# Nanobody variants against a ribonuclease P protein

A histidine on one helix of the target, the ribonuclease P protein component of Spirochaetes bacterium DG_61, lay among hydrophobic side chains, with charged residues nearby. All structures and effects on binding described here were a prediction model's estimates, presumably reasonable but never measured.

Target sequence: MHGKKGEIFSRKERIGKQEDIKRLFERGSRYHSKQYTLILLENDLDRLRLAVSMRRKIGGSAVRNYEKRVCREFFRREQGRFGKGFDVLIIVKERTDNFHSSYAALRGLFNRGFHSYLTVHET

Starting nanobody: QVQLVESGGGLVQAGGTLKLSCAASGSTSNIELMAWYRQAPGKQRELVASILSGGSTFYADSVKGRFTISKDNAENTLYLRMNSLKPEDTAVYYCKAVSRRRGRSSPYWGQGTQVTVSS

This is the structural model for those sequences.
Amino acid sequence: MHGKKGEIFSRKERIGKQEDIKRLFERGSRYHSKQYTLILLENDLDRLRLAVSMRRKIGGSAVRNYEKRVCREFFRREQGRFGKGFDVLIIVKERTDNFHSSYAALRGLFNRGFHSYLTVHET
Amino acid sequence: QVQLVESGGGLVQAGGTLKLSCAASGSTSNIELMAWYRQAPGKQRELVASILSGGSTFYADSVKGRFTISKDNAENTLYLRMNSLKPEDTAVYYCKAVSRRRGRSSPYWGQGTQVTVSS
């Protein structure tokens, strides 16, 4: 059985605990585009972690599973560009019409979010 | 812990090109972002461009398409190539590095280099 290594979204890259996800919603820094909202919160880890959430009205389980895969594929391919030490929440607000357009939208949003965060938030 | 030294500023005619350098030394392994800011007399310091350790770049709208930020990781040197310079680009240009460890973020600034664009 041969799975492509790039298709695996590892357990260490998931935000597994509900309390951590709740903390993201409550304390995270928010960045917006039409299709997505990005929420960033610092963690004490040497990596990024991802959670994906969706508007209630986005659709049924097949739609929701597809949108989750789009976000996870983007994250898997691109996370090295953005650093480490953050929990990341993507809120999907609209369905994907075109994978490449959604991918570009995510890249633009992540670029804006991480650059804005790191240039503004100093302790 | 991080020292930044800018160079490459000067006087240039409108439409000209300059390349700024910022040499980083000290504890550079935790730098997550480097950036160029500028400050014109009587104005607030503003972000011009930034680059993340992973290579992602960002540009202020006023410089998109004219300026290019880059970094030589082997030399720990940040660059700003400025093309099609305008008098409005006249400012002191500052290098910034943001170092982050265990949730602590520490900014470091250079002393600045003057860029003057004459009409």

Numbering ran sequentially along each chain, with no antibody scheme. The histidine was target H115, and all replacements were in the binder. Each variant was built on and compared with the baseline, the best design up to that point.

## R100T/R104L

In CDR3, R100 formed a salt bridge with target E42, hydrogen-bonded to the K84 and G85 backbone and lay against F86, while R104 grazed target T123. The calculation showed no clear preference, and the baseline stood. T100 made little contact, but the backbones of binder L104 and G103 bonded to target E42 and D44, perhaps compensating.

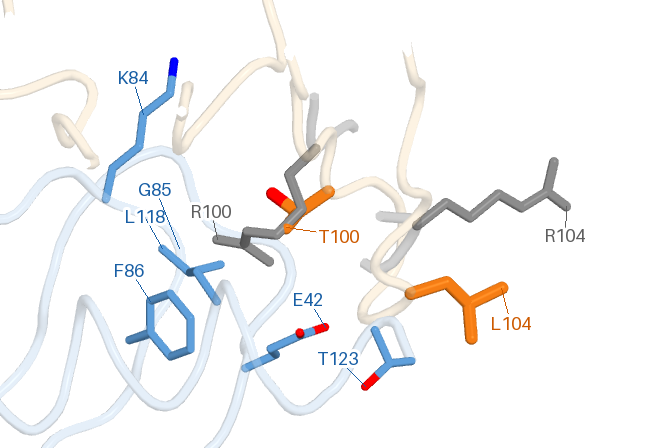
R100T/R104L near target E42, K84, G85, F86 and T123, with old side chains gray, new ones orange and target residues blue. Each close-up shows one of several predicted models, with close polar atoms joined by dashes; the text counts only contacts that most of the models share.

## L33I/R100E

CDR1 residue L33 rested on target L118 and T119, and R100 paired with target E42. This variant came out far behind in the prediction. I33 shifted to target H115 and L118, and binder S105 lost its bonds to target T123. E100 brought a negative charge beside target E42, a plausible source of repulsion, although its effect was not isolated.

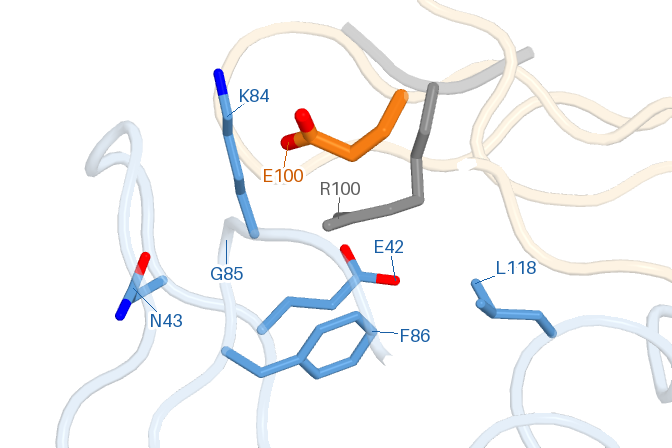
R100E near target E42, K84, G85 and F86.

## L52A/S56I

In CDR2, L52 lay against target F82 and H115, while S56 touched target R81 and F82 and hydrogen-bonded to N111 and H115. The pair was strongly disfavored by the calculation. No reliable binding arrangement emerged, possibly because a hydrophobic contact and a hydrogen-bonding hydroxyl were removed together.

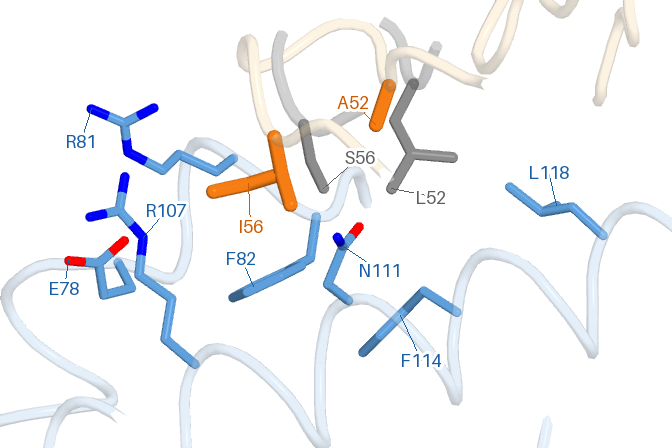
L52A/S56I near target R81, F82, N111 and F114.

## L52A

Here the leucine contacting target F82 and H115 was shortened on its own. The replacement was predicted to destabilize the complex. A52 scarcely reached those residues, suggesting that the bulk of leucine was needed to fill this space.

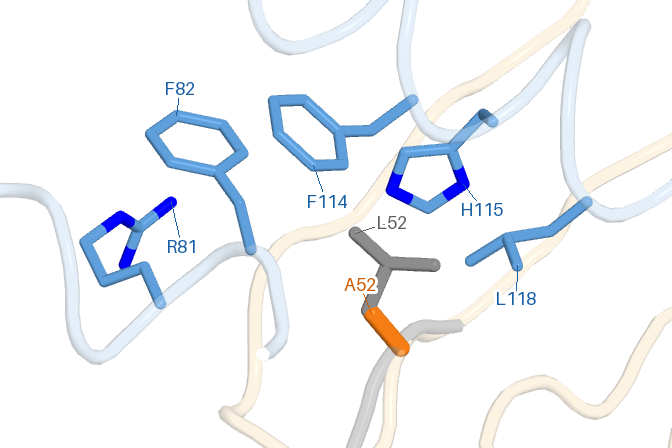
L52A near target R81, F82 and H115.

## G54E/S56Y

G54 in CDR2 skirted target G80 and R81, and S56 bonded to target N111 and H115. The variant was inferior by the score. E54 met target R81 without a salt bridge, Y56 made only packing contacts with target N111 and H115, and binder L52 left target F82. The large ring may have disturbed a close polar fit.

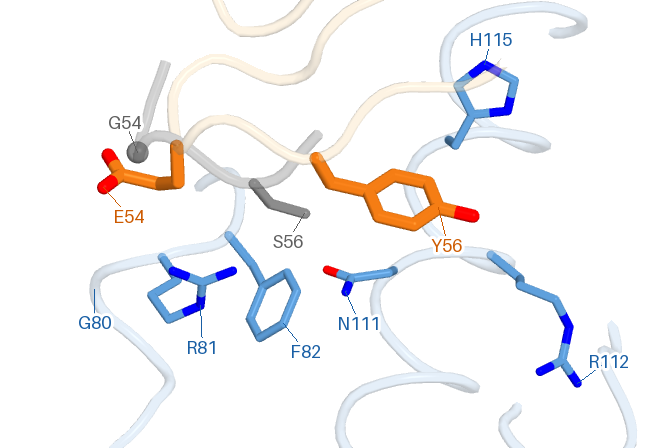
G54E/S56Y near target R81, F82, N111 and H115.

## T57N/S105N

T57 in CDR2 lightly touched target N111 and H115, while S105 in CDR3 made backbone hydrogen bonds with target T123. The predicted outcome was essentially unchanged. N57 remained peripheral, and N105 kept the T123 bonds and added one to the backbone of target H121, with no evident benefit.

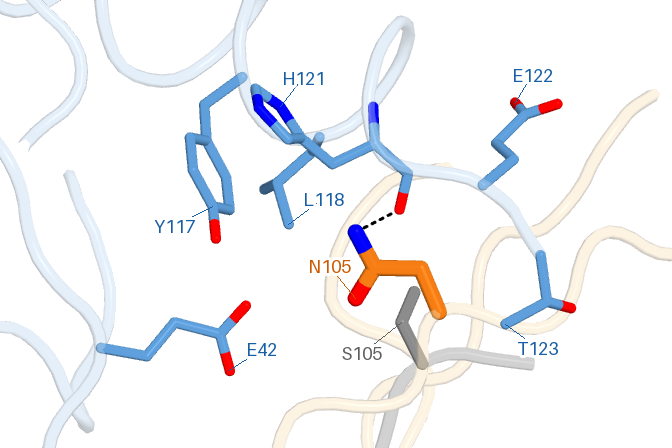
S105N near target H121, E122 and T123.

## G54A

G54, at the edge of target G80 and R81, received a methyl group. The result was computed to be neutral, and glycine was retained. A54 nestled against target R81 and F82, so there appeared to be room for a small side chain.

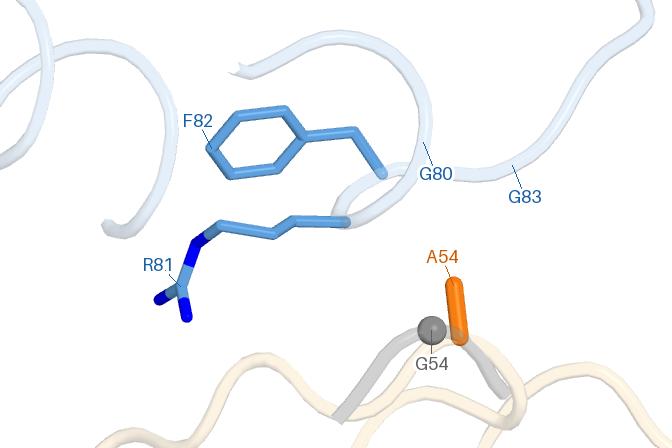
G54A near target G80, R81 and F82.

## F58V/R104K

F58 in CDR2 leaned on target H115, and R104 hardly reached target T123. The variant finished level with the baseline in the prediction. V58 contacted target N111 and H115, while K104 stayed marginal. An aromatic ring at position 58 thus seemed dispensable.

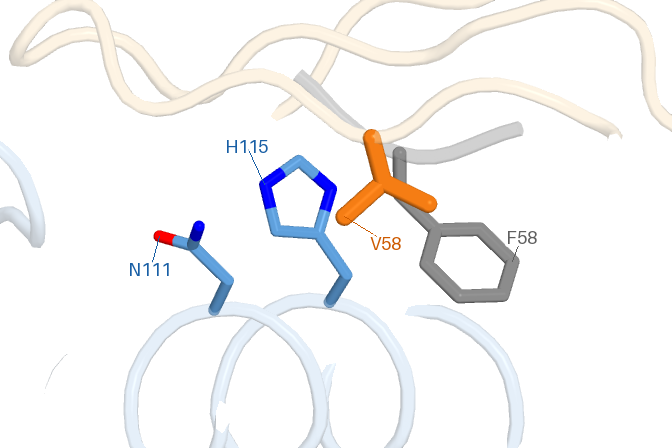
F58V near target N111 and H115.

## E32R

E32 in CDR1 made only glancing contact with target K84 and L118. Reversing its charge was favored by the calculation, and E32R entered the baseline. R32 lay along both residues, despite sharing the positive charge of K84. Binder R100 exchanged its contacts with target K84 and F86 for a bond to the N43 backbone and a salt bridge with D44. Better packing and this rearrangement may have outweighed the repulsion.

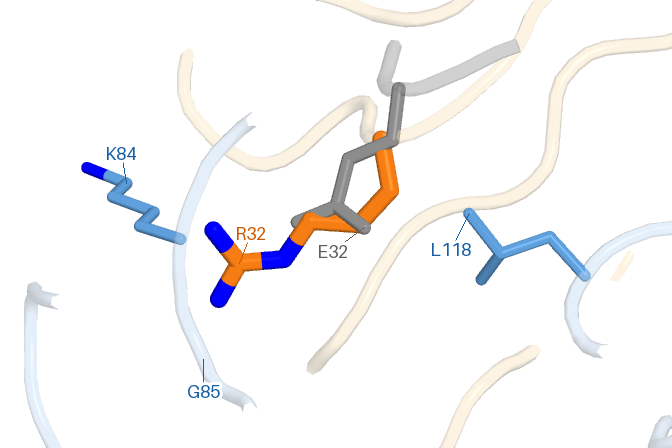
E32R near target K84, G85 and L118.

## S56D/V98L

S56 sat among target R81, F82, N111 and H115, while V98 in CDR3 just brushed target L118. The pair was predicted to stabilize the complex, and both replacements were carried forward. D56 preserved the serine's contacts and added a salt bridge and a backbone hydrogen bond with target R81. The longer L98 reached target L118 and E122. Either charge pairing or fuller packing could have been responsible.

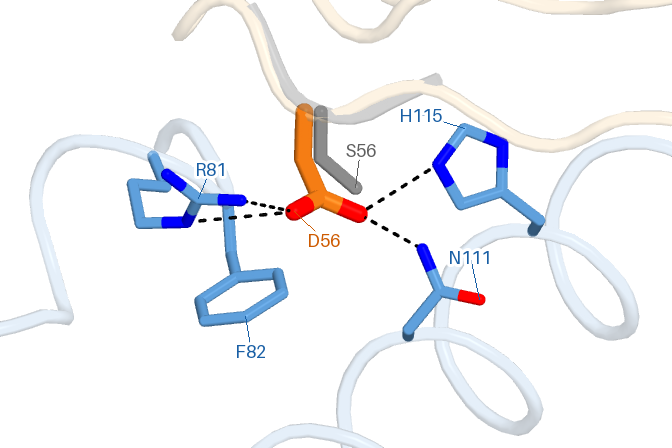
S56D near target R81, F82, N111 and H115.

## L52Y/R100K

L52 now contacted target F82, F114 and H115, and R100 paired with target E42. This combination was computed to be highly unfavorable. The model could not place the binder with confidence. Tyrosine may have crowded the leucine's site, but this variant alone could not separate the two replacements.

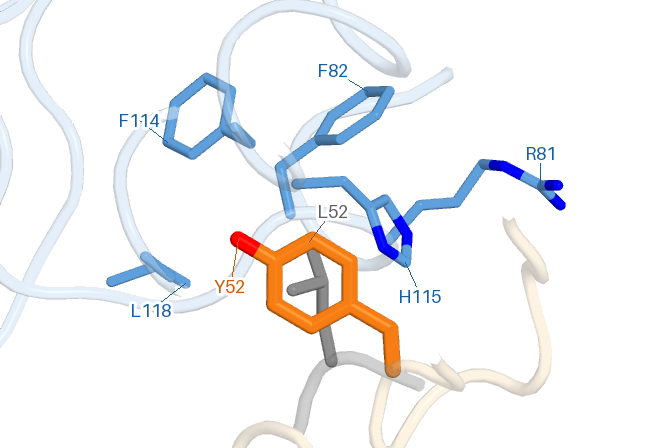
L52Y near target F82, F114 and H115.

## D56G/L98D

D56 linked target R81, N111 and H115, while L98 covered target L118 and E122. The variant came out behind in the prediction. G56 kept only a backbone bond to target H115, and D98 barely met target L118. Loss of the salt bridge and of hydrophobic contact probably contributed, in unknown proportions.

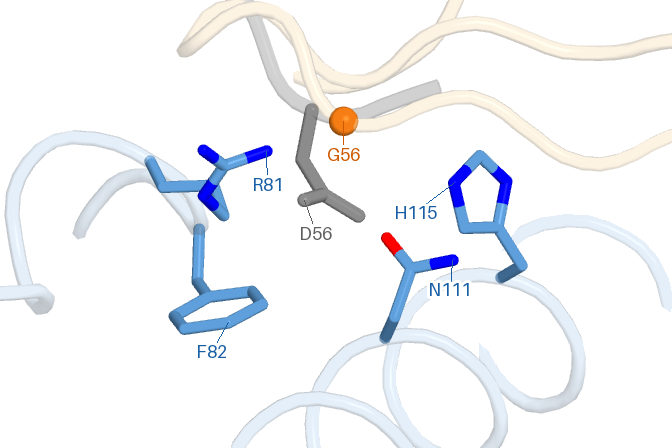
D56G near target R81, F82, N111 and H115.

## L52T/F58Q

L52 and F58 both lay against target H115, with L52 also touching target F82 and F114. By the score, the variant was markedly inferior. Both new residues still touched target H115, while T52 bonded to the target R81 backbone and Q58 to target N111. These polar bonds apparently did not make up for lost contact with the two phenylalanines.

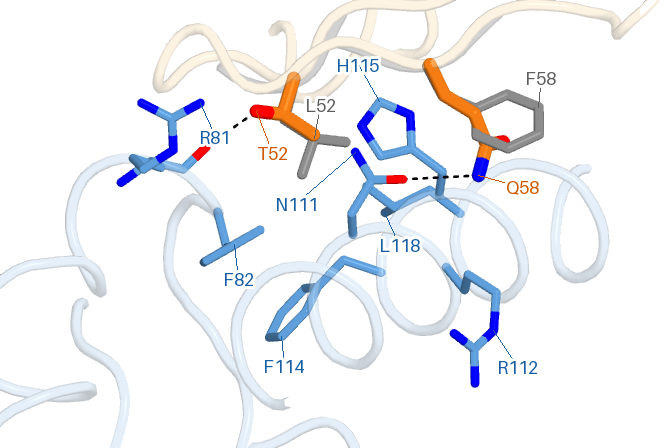
L52T/F58Q near target R81, F82, N111, F114 and H115.

## S105H/P107V

In this baseline, S105 only skimmed target E42, H121 and T123, and P107, also in CDR3, grazed target E122. The calculation favored the pair, which became part of the baseline. H105 hydrogen-bonded to target E42 and lay against both E42 and H121, whereas V107 had no persistent target contact. The histidine offered the more visible explanation, though removing proline might also have altered the loop.

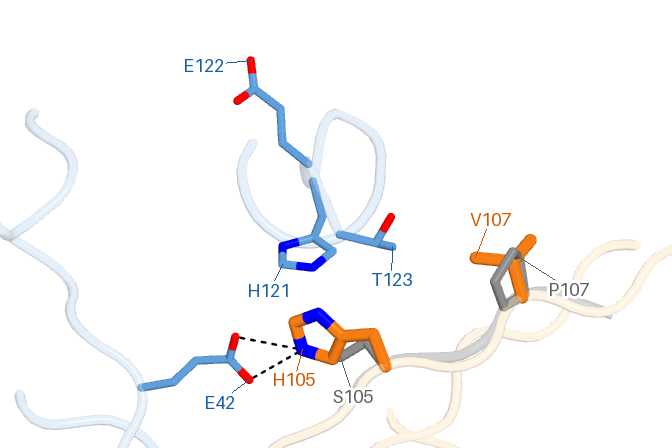
S105H/P107V near target E42, H121, E122 and T123.

## S50L/D56E

S50 in CDR2 hydrogen-bonded to target H115, as did D56, which also paired with target R81. The replacements were predicted to destabilize the complex severely. No dependable pose was found. Leucine lacked the hydroxyl and glutamate was longer than aspartate, so either could have upset the fit around the histidine.

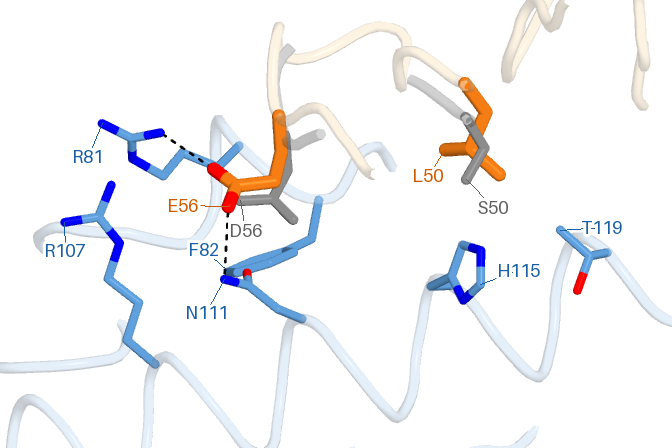
S50L/D56E near target R81, N111 and H115.

## R100K

R100 formed salt bridges with target E42 and D44. Lysine was neither favored nor disfavored by the calculation, and arginine stayed. K100 kept both bridges and bonded to the target N43 backbone, so either cation seemed to serve. Although the baseline had since changed, this pointed to tyrosine as the likelier problem in L52Y/R100K.

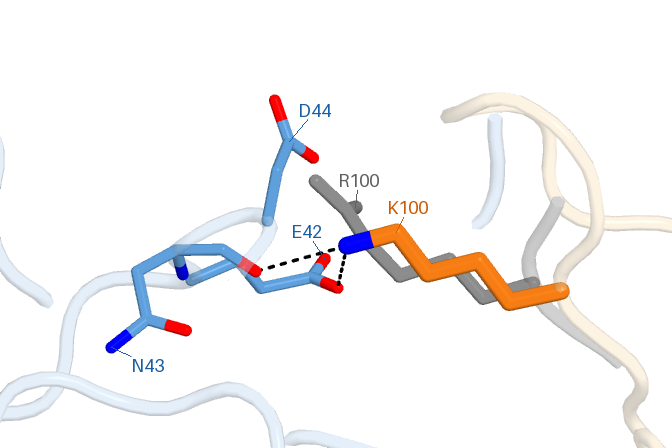
R100K near target E42, N43 and D44.

## R32I/R100V

R32 now bonded to the backbone of target K84, and R100 bridged target E42 and D44. Replacing both was computed to be unfavorable. I32 settled on target G83 and L118, V100 moved to target K84, and binder D56 lost its packing on target R81 and F82. The missing salt bridges may have mattered, but R100T/R104L had been tolerated, so the loss of R32 or the shifted pose could also have been responsible.

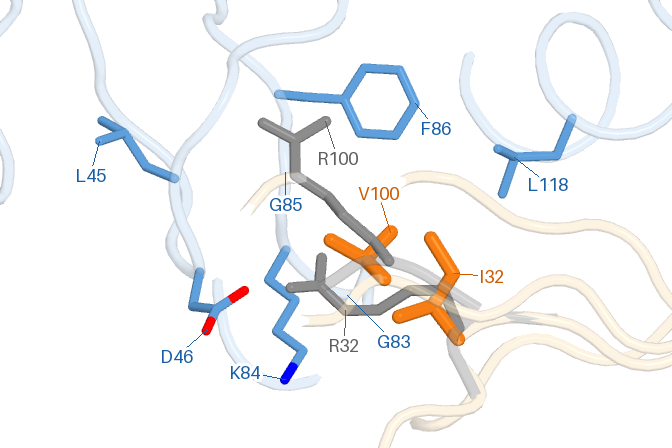
R32I/R100V near target G83, K84 and L118, with the old binder laid onto the new pose.

## S50P/T57V

S50 bonded to target H115, and the backbone of T57 now bonded to target N111. The variant fell far behind in the prediction. Its placement was too uncertain to assign contacts. Proline would have removed the bond to the histidine and might have distorted the binder's backbone, though T57V could not be excluded.

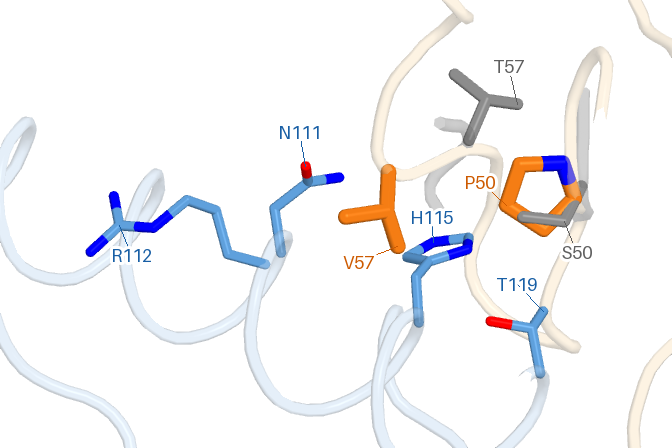
S50P/T57V near target N111 and H115, with the variant laid onto the earlier design's pose.

## The final design and the target's preferences

The best design combined E32R, S56D, V98L, S105H and P107V. It was far superior to the starting nanobody by the score, with a confidently modelled interface.

Final nanobody: QVQLVESGGGLVQAGGTLKLSCAASGSTSNIRLMAWYRQAPGKQRELVASILSGGDTFYADSVKGRFTISKDNAENTLYLRMNSLKPEDTAVYYCKALSRRRGRHSVYWGQGTQVTVSS

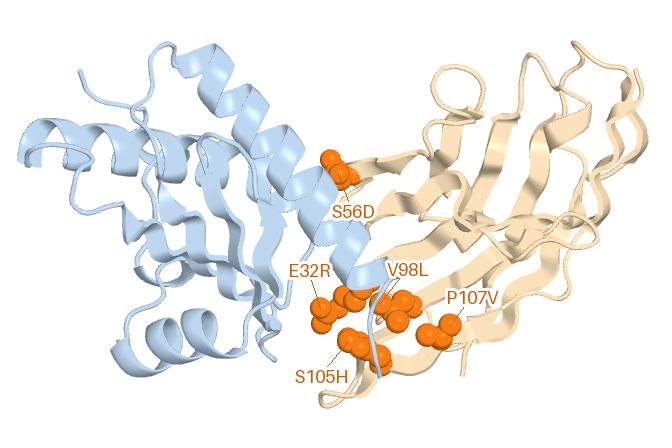
The final complex, with the target pale blue, the binder pale orange and side chains differing from the start as orange spheres.

The predictions favored a close CDR2 fit around target H115, with a small hydrogen-bonding serine at binder position 50, leucine at 52 against target F82 and F114, and aspartate at 56 linking target R81, N111 and H115. Leucines at binder positions 33 and 98 covered target L118, and arginine was preferred to glutamate at 32, beside target K84. Target E42 and D44 accepted arginine or lysine at binder position 100, while histidine at 105 engaged target E42 and H121. Binder positions 54, 58 and 104 tolerated some change.

The calculations argued against shrinking binder L52. With less certainty, because these replacements came in pairs, they also disfavored tyrosine at 52, leucine or proline at 50, glycine or larger side chains than aspartate at 56, and an acidic residue at 98 or at 100, where it faced target E42.